# An antibody Fv against a putative pterin-4-alpha-carbinolamine dehydratase

The target is a putative pterin-4-alpha-carbinolamine dehydratase from Nocardioidaceae. The site approached by the antibody Fv spans helices and their adjoining loops, mixing charged side chains with stretches rich in alanine and glycine.

Target sequence: MGETLSDQQVHDAGLSGWALRDDALHLHCATGDFATGLALVNEVGAAAEDANHHPDIDLRYGEVTIRLSSHDVGGVSERDVALARRISELAAGAGVKTTAG

Starting Fv: VH: QVQLPESGPRLVKPSETLSLTCSVSGESITVDLARWTWIRQHPGKGLEWIGNIFQEGDTNYSPSLKTRLTISIDTSKNQFYLRLNSATAADTAVYYCARRRWSYDEETEEWKLSAVWGQGTTVTVSS VL: DIVMTQSPLSLPVTPGEPASISCRSSQSLLTPLGVLFLDWYLQKPGQSPQLLIYLASNRASGVPDRFSGSGSGTYFTLKISRVEAEDVGVYYCMQSVQTPWTFGQGTKVEIK

Co-folded model of the target and the binder:
């Protein structure tokens, strides 16, 4: 909430695994099979509900792609950064390799 | 090597605010995927998680302490802080700061978890 | 809150012998991703805690391979294959599946 973060502010938030482009944060998760991807989507969904902030999610057979942006400010906000961090933690704990994507 | 010395008053009077500082050295407080955490240990007892803060300021608090608890961070000073209002004798404990961090090891292609704790500081709440 | 219960609370050991500590949680620590969010810490006398095992079975960096962890759902075990004098201290399990993160009561391991 509030205002969009600059490119430098996003970089300084320690989300080097995420790509900033098109006014959004992007993450690619190499989940390897559909069951892992679906489980990841469910965990990400629960985190999004708790934060009352929701990503776009693309679930494929062996990968999940996640996009975070804030419509009310037209770019990346602190809410996106907070949720992105939680998503990165979920992927790390599950042994899922992530790339900026 | 990362070090997390805790500092602050060792004696706090009842009803006053318990305030502690964790000074982070050996790495930036802005490193990826770190949880900057406060934990306490009551005399002769086990460990109690108090809460954590992330570098962007988002927090998680123990529900039993939430109404009195503030954790804050100052990335320019490489420090994070604990404030516990309305202290009582039950808040007497050794207070630890800690960092729990995920990192991806490119050599093994595995996520690794690390945890570093400060040496602890004893705070006594007494009239 | 998830209650973590350790057994035994006191464990006298003879160096060279195996030791085993159990930890039970009031709820499953298994996530939909198949991950067990259970860690083990050791607090040696006069020191702060140090991480031994994370995600039930992974040894933290620098931890000797005589330490191993296992478990499923709500029941977890830390084993020391041959206890050494330096292994004395209080062992804690901790769940990190949900906040508040909670610890077991501790198991004091000491040389008899």

The prefixes H: and L: mark the antibody's heavy and light chains, and target residues have no prefix. Numbering runs sequentially along each chain and follows no antibody scheme. All structures and outcomes here are predictions, with no experimental measurements behind them. Each mutant is built from, and compared with, the best design so far, called the template.

## Around the helical charges E43, R85 and E89

The mutant H:A34->L/H:F54->L/L:P32->W comes out far behind the starting design in the prediction. In the template, H:F54 of CDR-H2 rests against R85, H:A34 of CDR-H1 grazes the same arginine, and L:P32 of CDR-L1 lies against E43. The mutant cannot be placed reliably on the target, so contacts cannot show which mutation is responsible. The template stays.

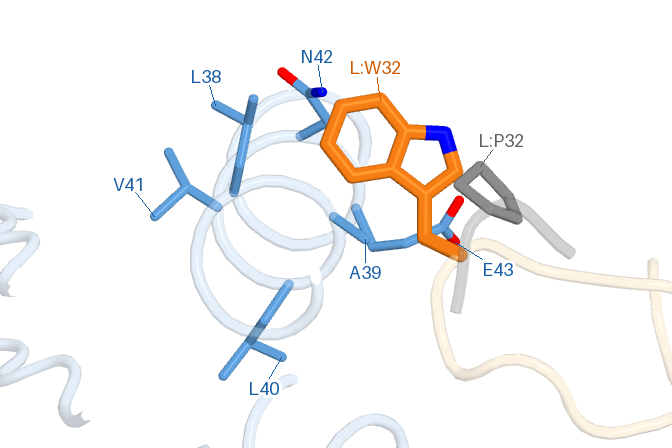
L:P32->W overlaid on the earlier pose near A39, L40 and E43, with the old side chain gray, the new one orange and target residues blue. In every panel, a dashed line is a polar contact in that particular model; the description keeps to bonds found in a majority of the models.

H:R35->K/H:Y104->M/L:T31->Q is predicted to impair binding greatly. Before mutation, H:R35 forms a salt bridge with E89, H:Y104 of CDR-H3 leans on K97, and L:T31 only skims E43. Lysine keeps the charge of arginine but lacks its flat guanidinium group, and methionine offers no ring. With no dependable model of the mutant complex, the cause remains open, and the set is discarded.

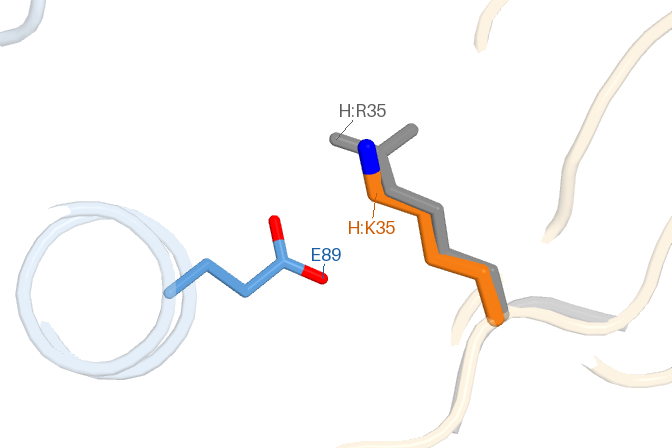
H:R35->K overlaid on the earlier pose, beside target E89.

H:D58->E/H:E109->D is superior by the score and becomes the template. H:D58 in CDR-H2 hardly reaches A82, whereas glutamate, one methylene longer, forms salt bridges with R85 and R86. In CDR-H3, H:E109 has no stable partner, yet the shorter aspartate pairs with K97. Net charge is unchanged, so better placement of the carboxylates is the likely explanation, though neither mutation is tested alone.

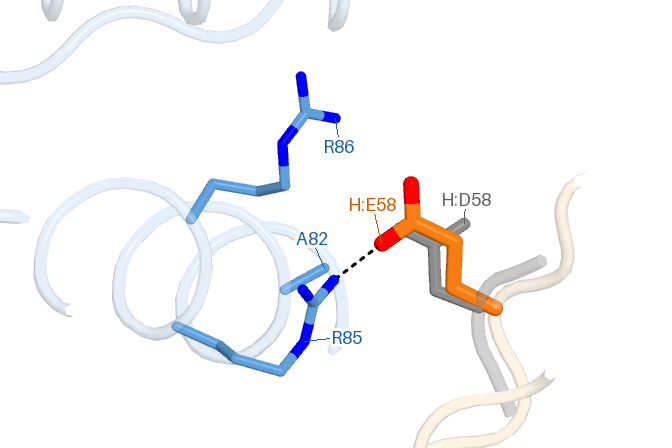
H:D58->E with target A82, R85 and R86.

## The helix ends at A13 and G93

H:E56->D leaves predicted binding about the same and is not kept. Either acid forms a salt bridge with R85. The shorter one exchanges contact with V81 for contact with A13, while neighbouring H:Q55 loses its hydrogen bond to the A13 backbone. The preserved ion pair may be why the change matters little.

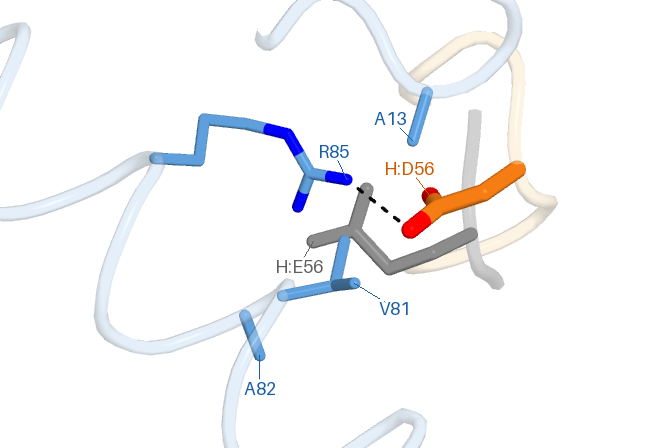
H:E56->D among target A13, V81, A82 and R85.

With H:Q55->S, the design comes out ahead in the prediction, and the serine is carried forward. Glutamine lies against A13 and hydrogen-bonds to its backbone; serine bonds to the backbone of both D12 and A13. H:T30 also settles against D12, although H:R35 now sits near the like charge of R85. A short polar side chain plausibly fits this helix end better and has less flexibility to lose.

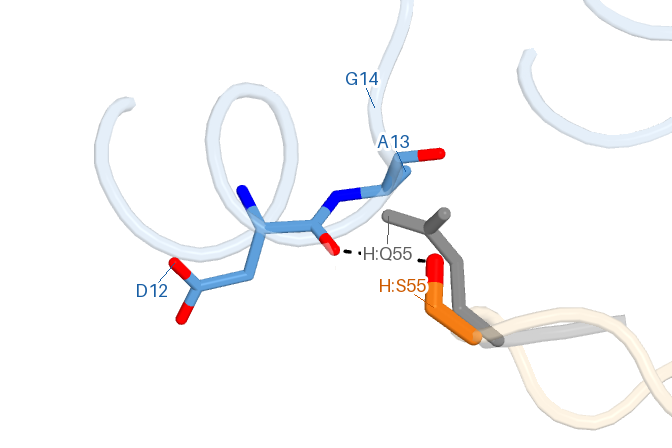
H:Q55->S beside target D12, A13 and G14.

L:V35->T ties with the template by the score, so valine stays. Valine in CDR-L1 covers G93 and A94. Threonine, similar in shape, keeps the G93 contact and adds a hydrogen bond to its backbone, but gives up A94. The polar gain and nonpolar loss may roughly cancel.

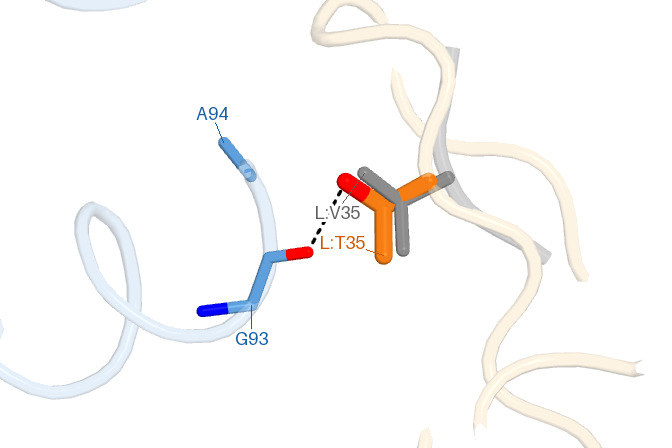
L:V35->T next to target G93 and A94.

## The aromatic contacts and the G14–S16 loop

H:T30->L/H:L33->H/H:W111->Y is far inferior by the score and is dropped. Leucine at H:30 still touches D12. Histidine at H:33 keeps the main-chain hydrogen bond to G14 but contacts S16 in place of S88. Tyrosine at H:111 still covers A92 and G95 and adds K97, but bonds to the backbone of T98 where tryptophan bonds to that of V96.

Elsewhere, H:D32 and H:S55 lose hydrogen bonds to the backbone of S16 and A13, respectively. These rearrangements may outweigh new contacts at A82 and E43, but no single mutation can be blamed.

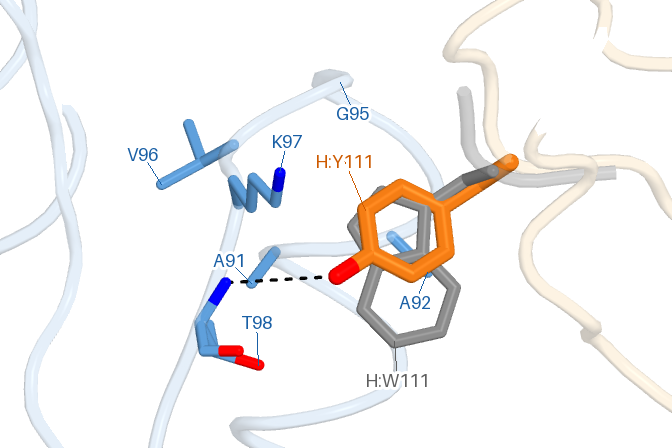
H:W111->Y with target A92, G95, V96, K97 and T98.

The pair H:W102->L/L:V35->T is predicted to impair binding, and the template stands. The indole of H:W102 in CDR-H3 spans A92 and G93, while leucine reaches only A92. L:T35 again bonds to the G93 backbone, L:L55 loses G93, and L:L33 gains L90. Since the threonine alone is neutral on this template, suspicion falls on the loss of the broad ring, which suits a surface of small residues.

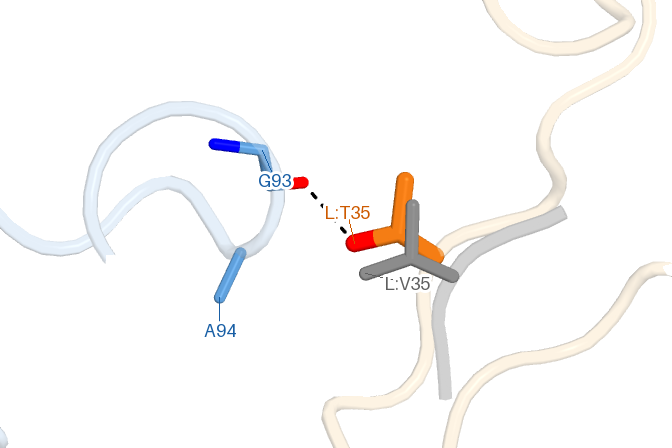
L:V35->T in the double mutant, with target G93 and A94.

H:F54->L/H:E56->D/L:V35->I comes out far behind in the prediction and is set aside. Leucine at H:54 has no lasting contact where phenylalanine meets R85. H:D56 lies against R85 and keeps the salt bridge but leaves A13 and V81, while L:I35 touches the same residues as valine. The missing ring is a plausible cause, although this mutant cannot separate it from the other changes.

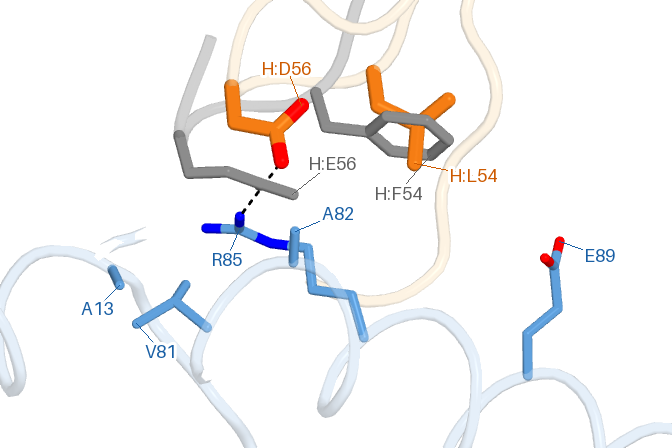
H:F54->L/H:E56->D near target A13, V81, R85 and E89.

Predicted binding hardly changes with H:D32->S, which is not adopted. The aspartate in CDR-H1 fits against G14 and S16 and hydrogen-bonds to both the backbone and side chain of S16. Serine bonds to the G14 backbone instead. H:F54 gains contact with E89, while H:S55 loses its bond to D12 and light-chain contacts with G93 and A94 thin out. The contacts do not readily explain why these losses cost so little.

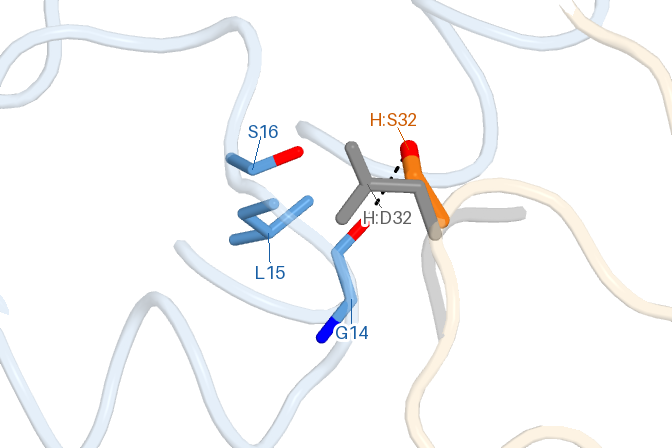
H:D32->S beside target G14, L15 and S16.

H:D32->M/H:W111->F is inferior by the score and is not retained. Methionine touches S16 without the aspartate's hydrogen bonds. Phenylalanine still covers A92 and G95 but, lacking the indole NH, makes no bond to the V96 backbone. L:L55 also loses G93. Both mutations remove hydrogen bonds to target loops, and either or both may account for the result.

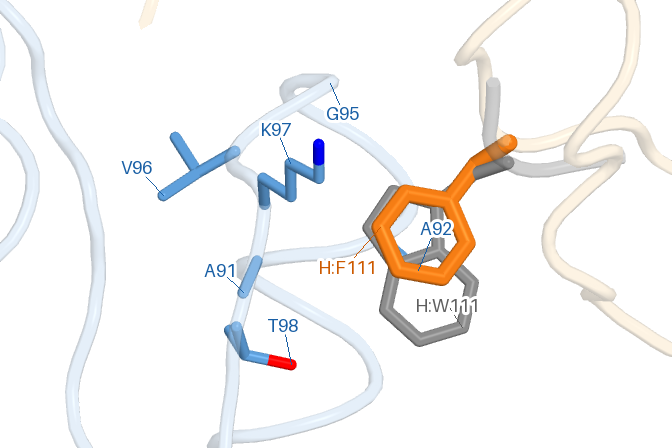
H:W111->F with the target segment around A92, G95 and V96.

The single mutation H:Y104->S is predicted to impair binding, so tyrosine remains. Its ring lies against K97, whereas serine makes no persistent contact with the target. H:D109 gains close contact with the lysine, apparently without making up the loss. Serine is probably too short to span the gap from this part of CDR-H3.

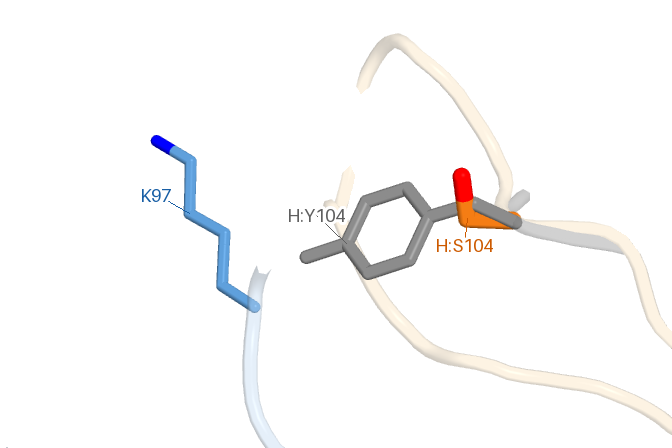
H:Y104->S and target K97.

## CDR-H2, CDR-H1 and CDR-L1

H:E56->D/L:V35->T/L:F37->Y is predicted to improve binding, and all three mutations enter the template. H:D56 retains A13 and the salt bridge to R85 but releases V81. L:T35 trades A94 for a hydrogen bond to the G93 backbone. L:Y37 just brushes E89 and G93, where phenylalanine has no regular contact, and H:R35 is no longer close to the like charge of R85.

The first two mutations are each neutral when tried singly, which suggests a role for the tyrosine or for the combination. Relief of charge repulsion may contribute, but the tyrosine's own effect is not isolated.

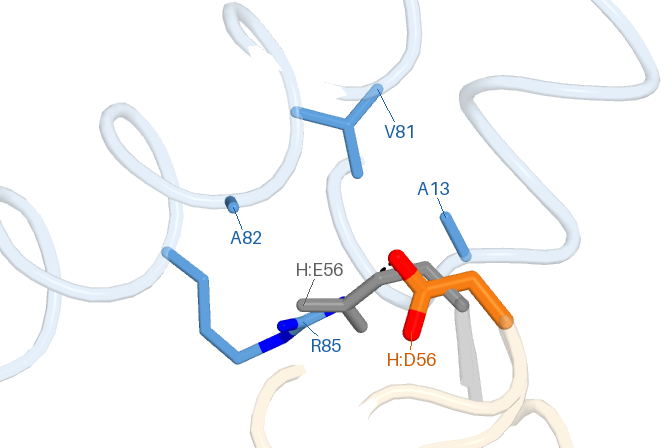
H:E56->D in the triple mutant, with target A13, V81, A82 and R85.

H:V31->S comes out level in the prediction and is not carried forward. Valine and serine both make only glancing contact with G14, so this CDR-H1 side chain seems to contribute little to recognition.

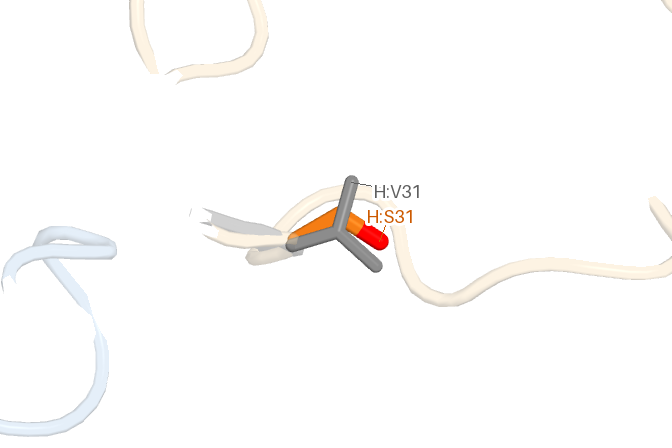
H:V31->S, with no target residue near enough to be drawn.

By the score, L:P32->N is about equal to the template, which keeps its proline. Asparagine preserves the contact with E43 and adds hydrogen bonds to it from both backbone and side chain, while H:E58 gains contact with A82. The new bonds may only repay the cost of removing water from polar groups and giving up proline's rigidity.

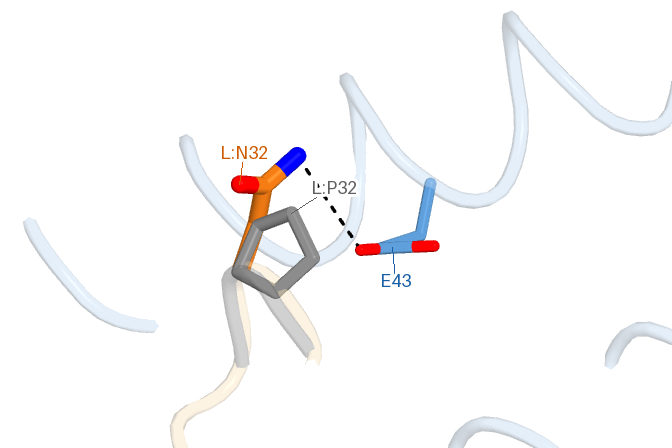
L:P32->N beside target E43.

## The side chains of K97 and R85

H:Y104->Q has no appreciable effect on predicted binding, and the template is unchanged. Glutamine gives up the tyrosine's contact with K97 and hydrogen-bonds to the backbone and side chain of T98. H:E106 and H:D109 lose their salt bridges to K97, which instead rests against H:D109 and bonds to the H:T108 backbone. Taken with the serine mutant, this suggests that reaching the target matters more here than being aromatic.

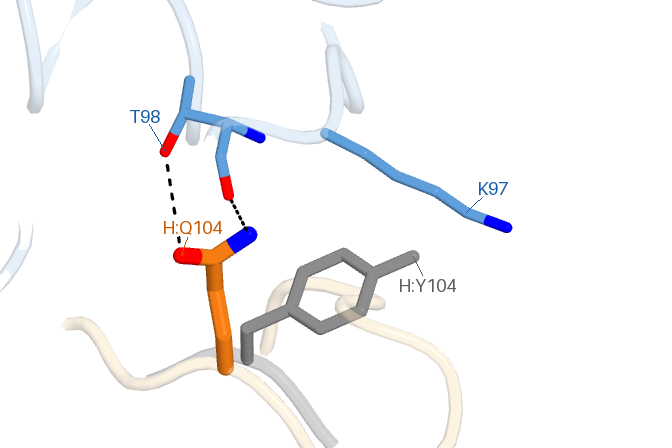
H:Y104->Q with target K97 and T98.

On its own, H:F54->L comes out behind in the prediction, and phenylalanine is kept. Leucine loses the contact with R85 and finds no steady replacement. H:D32 gains L15, but H:T30 leaves D12, and the hydrogen bonds from H:L33 to G14 and from H:S55 to D12 disappear. A flat ring against the arginine may therefore help position both CDR-H1 and CDR-H2, an inference consistent with the earlier mutants containing this leucine.

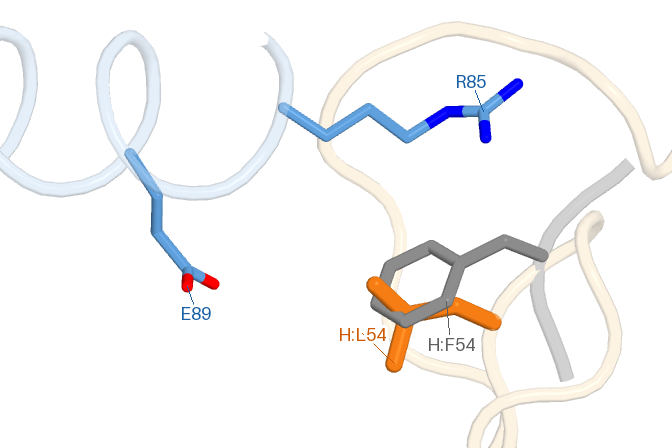
H:F54->L near target R85 and E89.

## The whole interface

The best design is H:Q55->S/H:E56->D/H:D58->E/H:E109->D/L:V35->T/L:F37->Y. It is far superior to the starting Fv by the score, and its interface is modelled with confidence.

Final Fv: VH: QVQLPESGPRLVKPSETLSLTCSVSGESITVDLARWTWIRQHPGKGLEWIGNIFSDGETNYSPSLKTRLTISIDTSKNQFYLRLNSATAADTAVYYCARRRWSYDEETDEWKLSAVWGQGTTVTVSS VL: DIVMTQSPLSLPVTPGEPASISCRSSQSLLTPLGTLYLDWYLQKPGQSPQLLIYLASNRASGVPDRFSGSGSGTYFTLKISRVEAEDVGVYYCMQSVQTPWTFGQGTKVEIK

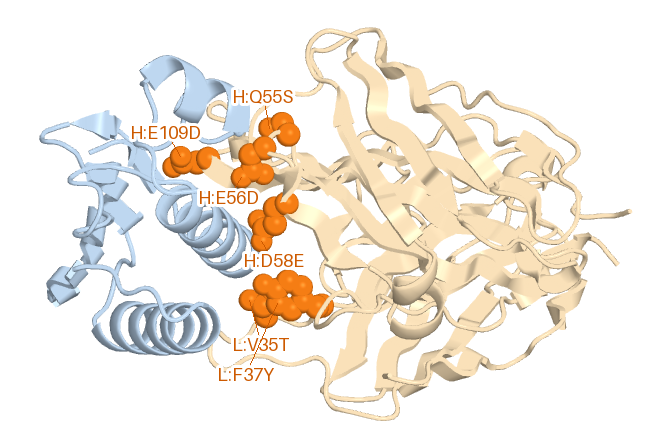
The final complex, with the target pale blue, the binder pale orange and side chains that differ from the start as orange spheres.

The predictions favor acids placed to meet the target's basic residues: H:D56 and H:E58 at R85, and H:E106 and H:D109 at K97. They also favor aromatic faces, most clearly H:F54 against R85 and, on the evidence of combined mutations, H:W102 and H:W111 over the stretch from A92 to V96. Position H:104 appears to need reach, which tyrosine or glutamine supplies.

Exposed target backbone is matched by short polar side chains, above all H:S55 at D12 and A13. Aspartate or serine serves at H:32, and L:T35 at G93 is favored in company with H:D56 and L:Y37. The final model also retains H:R35 at E89, H:L33 at S88 and nonpolar L:L33 against A39, L40, E43 and A94, though none is tested singly.

The changes to avoid, by these predictions, are replacing the contacting rings with smaller side chains that lose touch with the target, and probably exchanging backbone-bonding groups for purely nonpolar ones. Extra hydrogen bonds alone, as at L:32 or L:35, bring no predicted gain.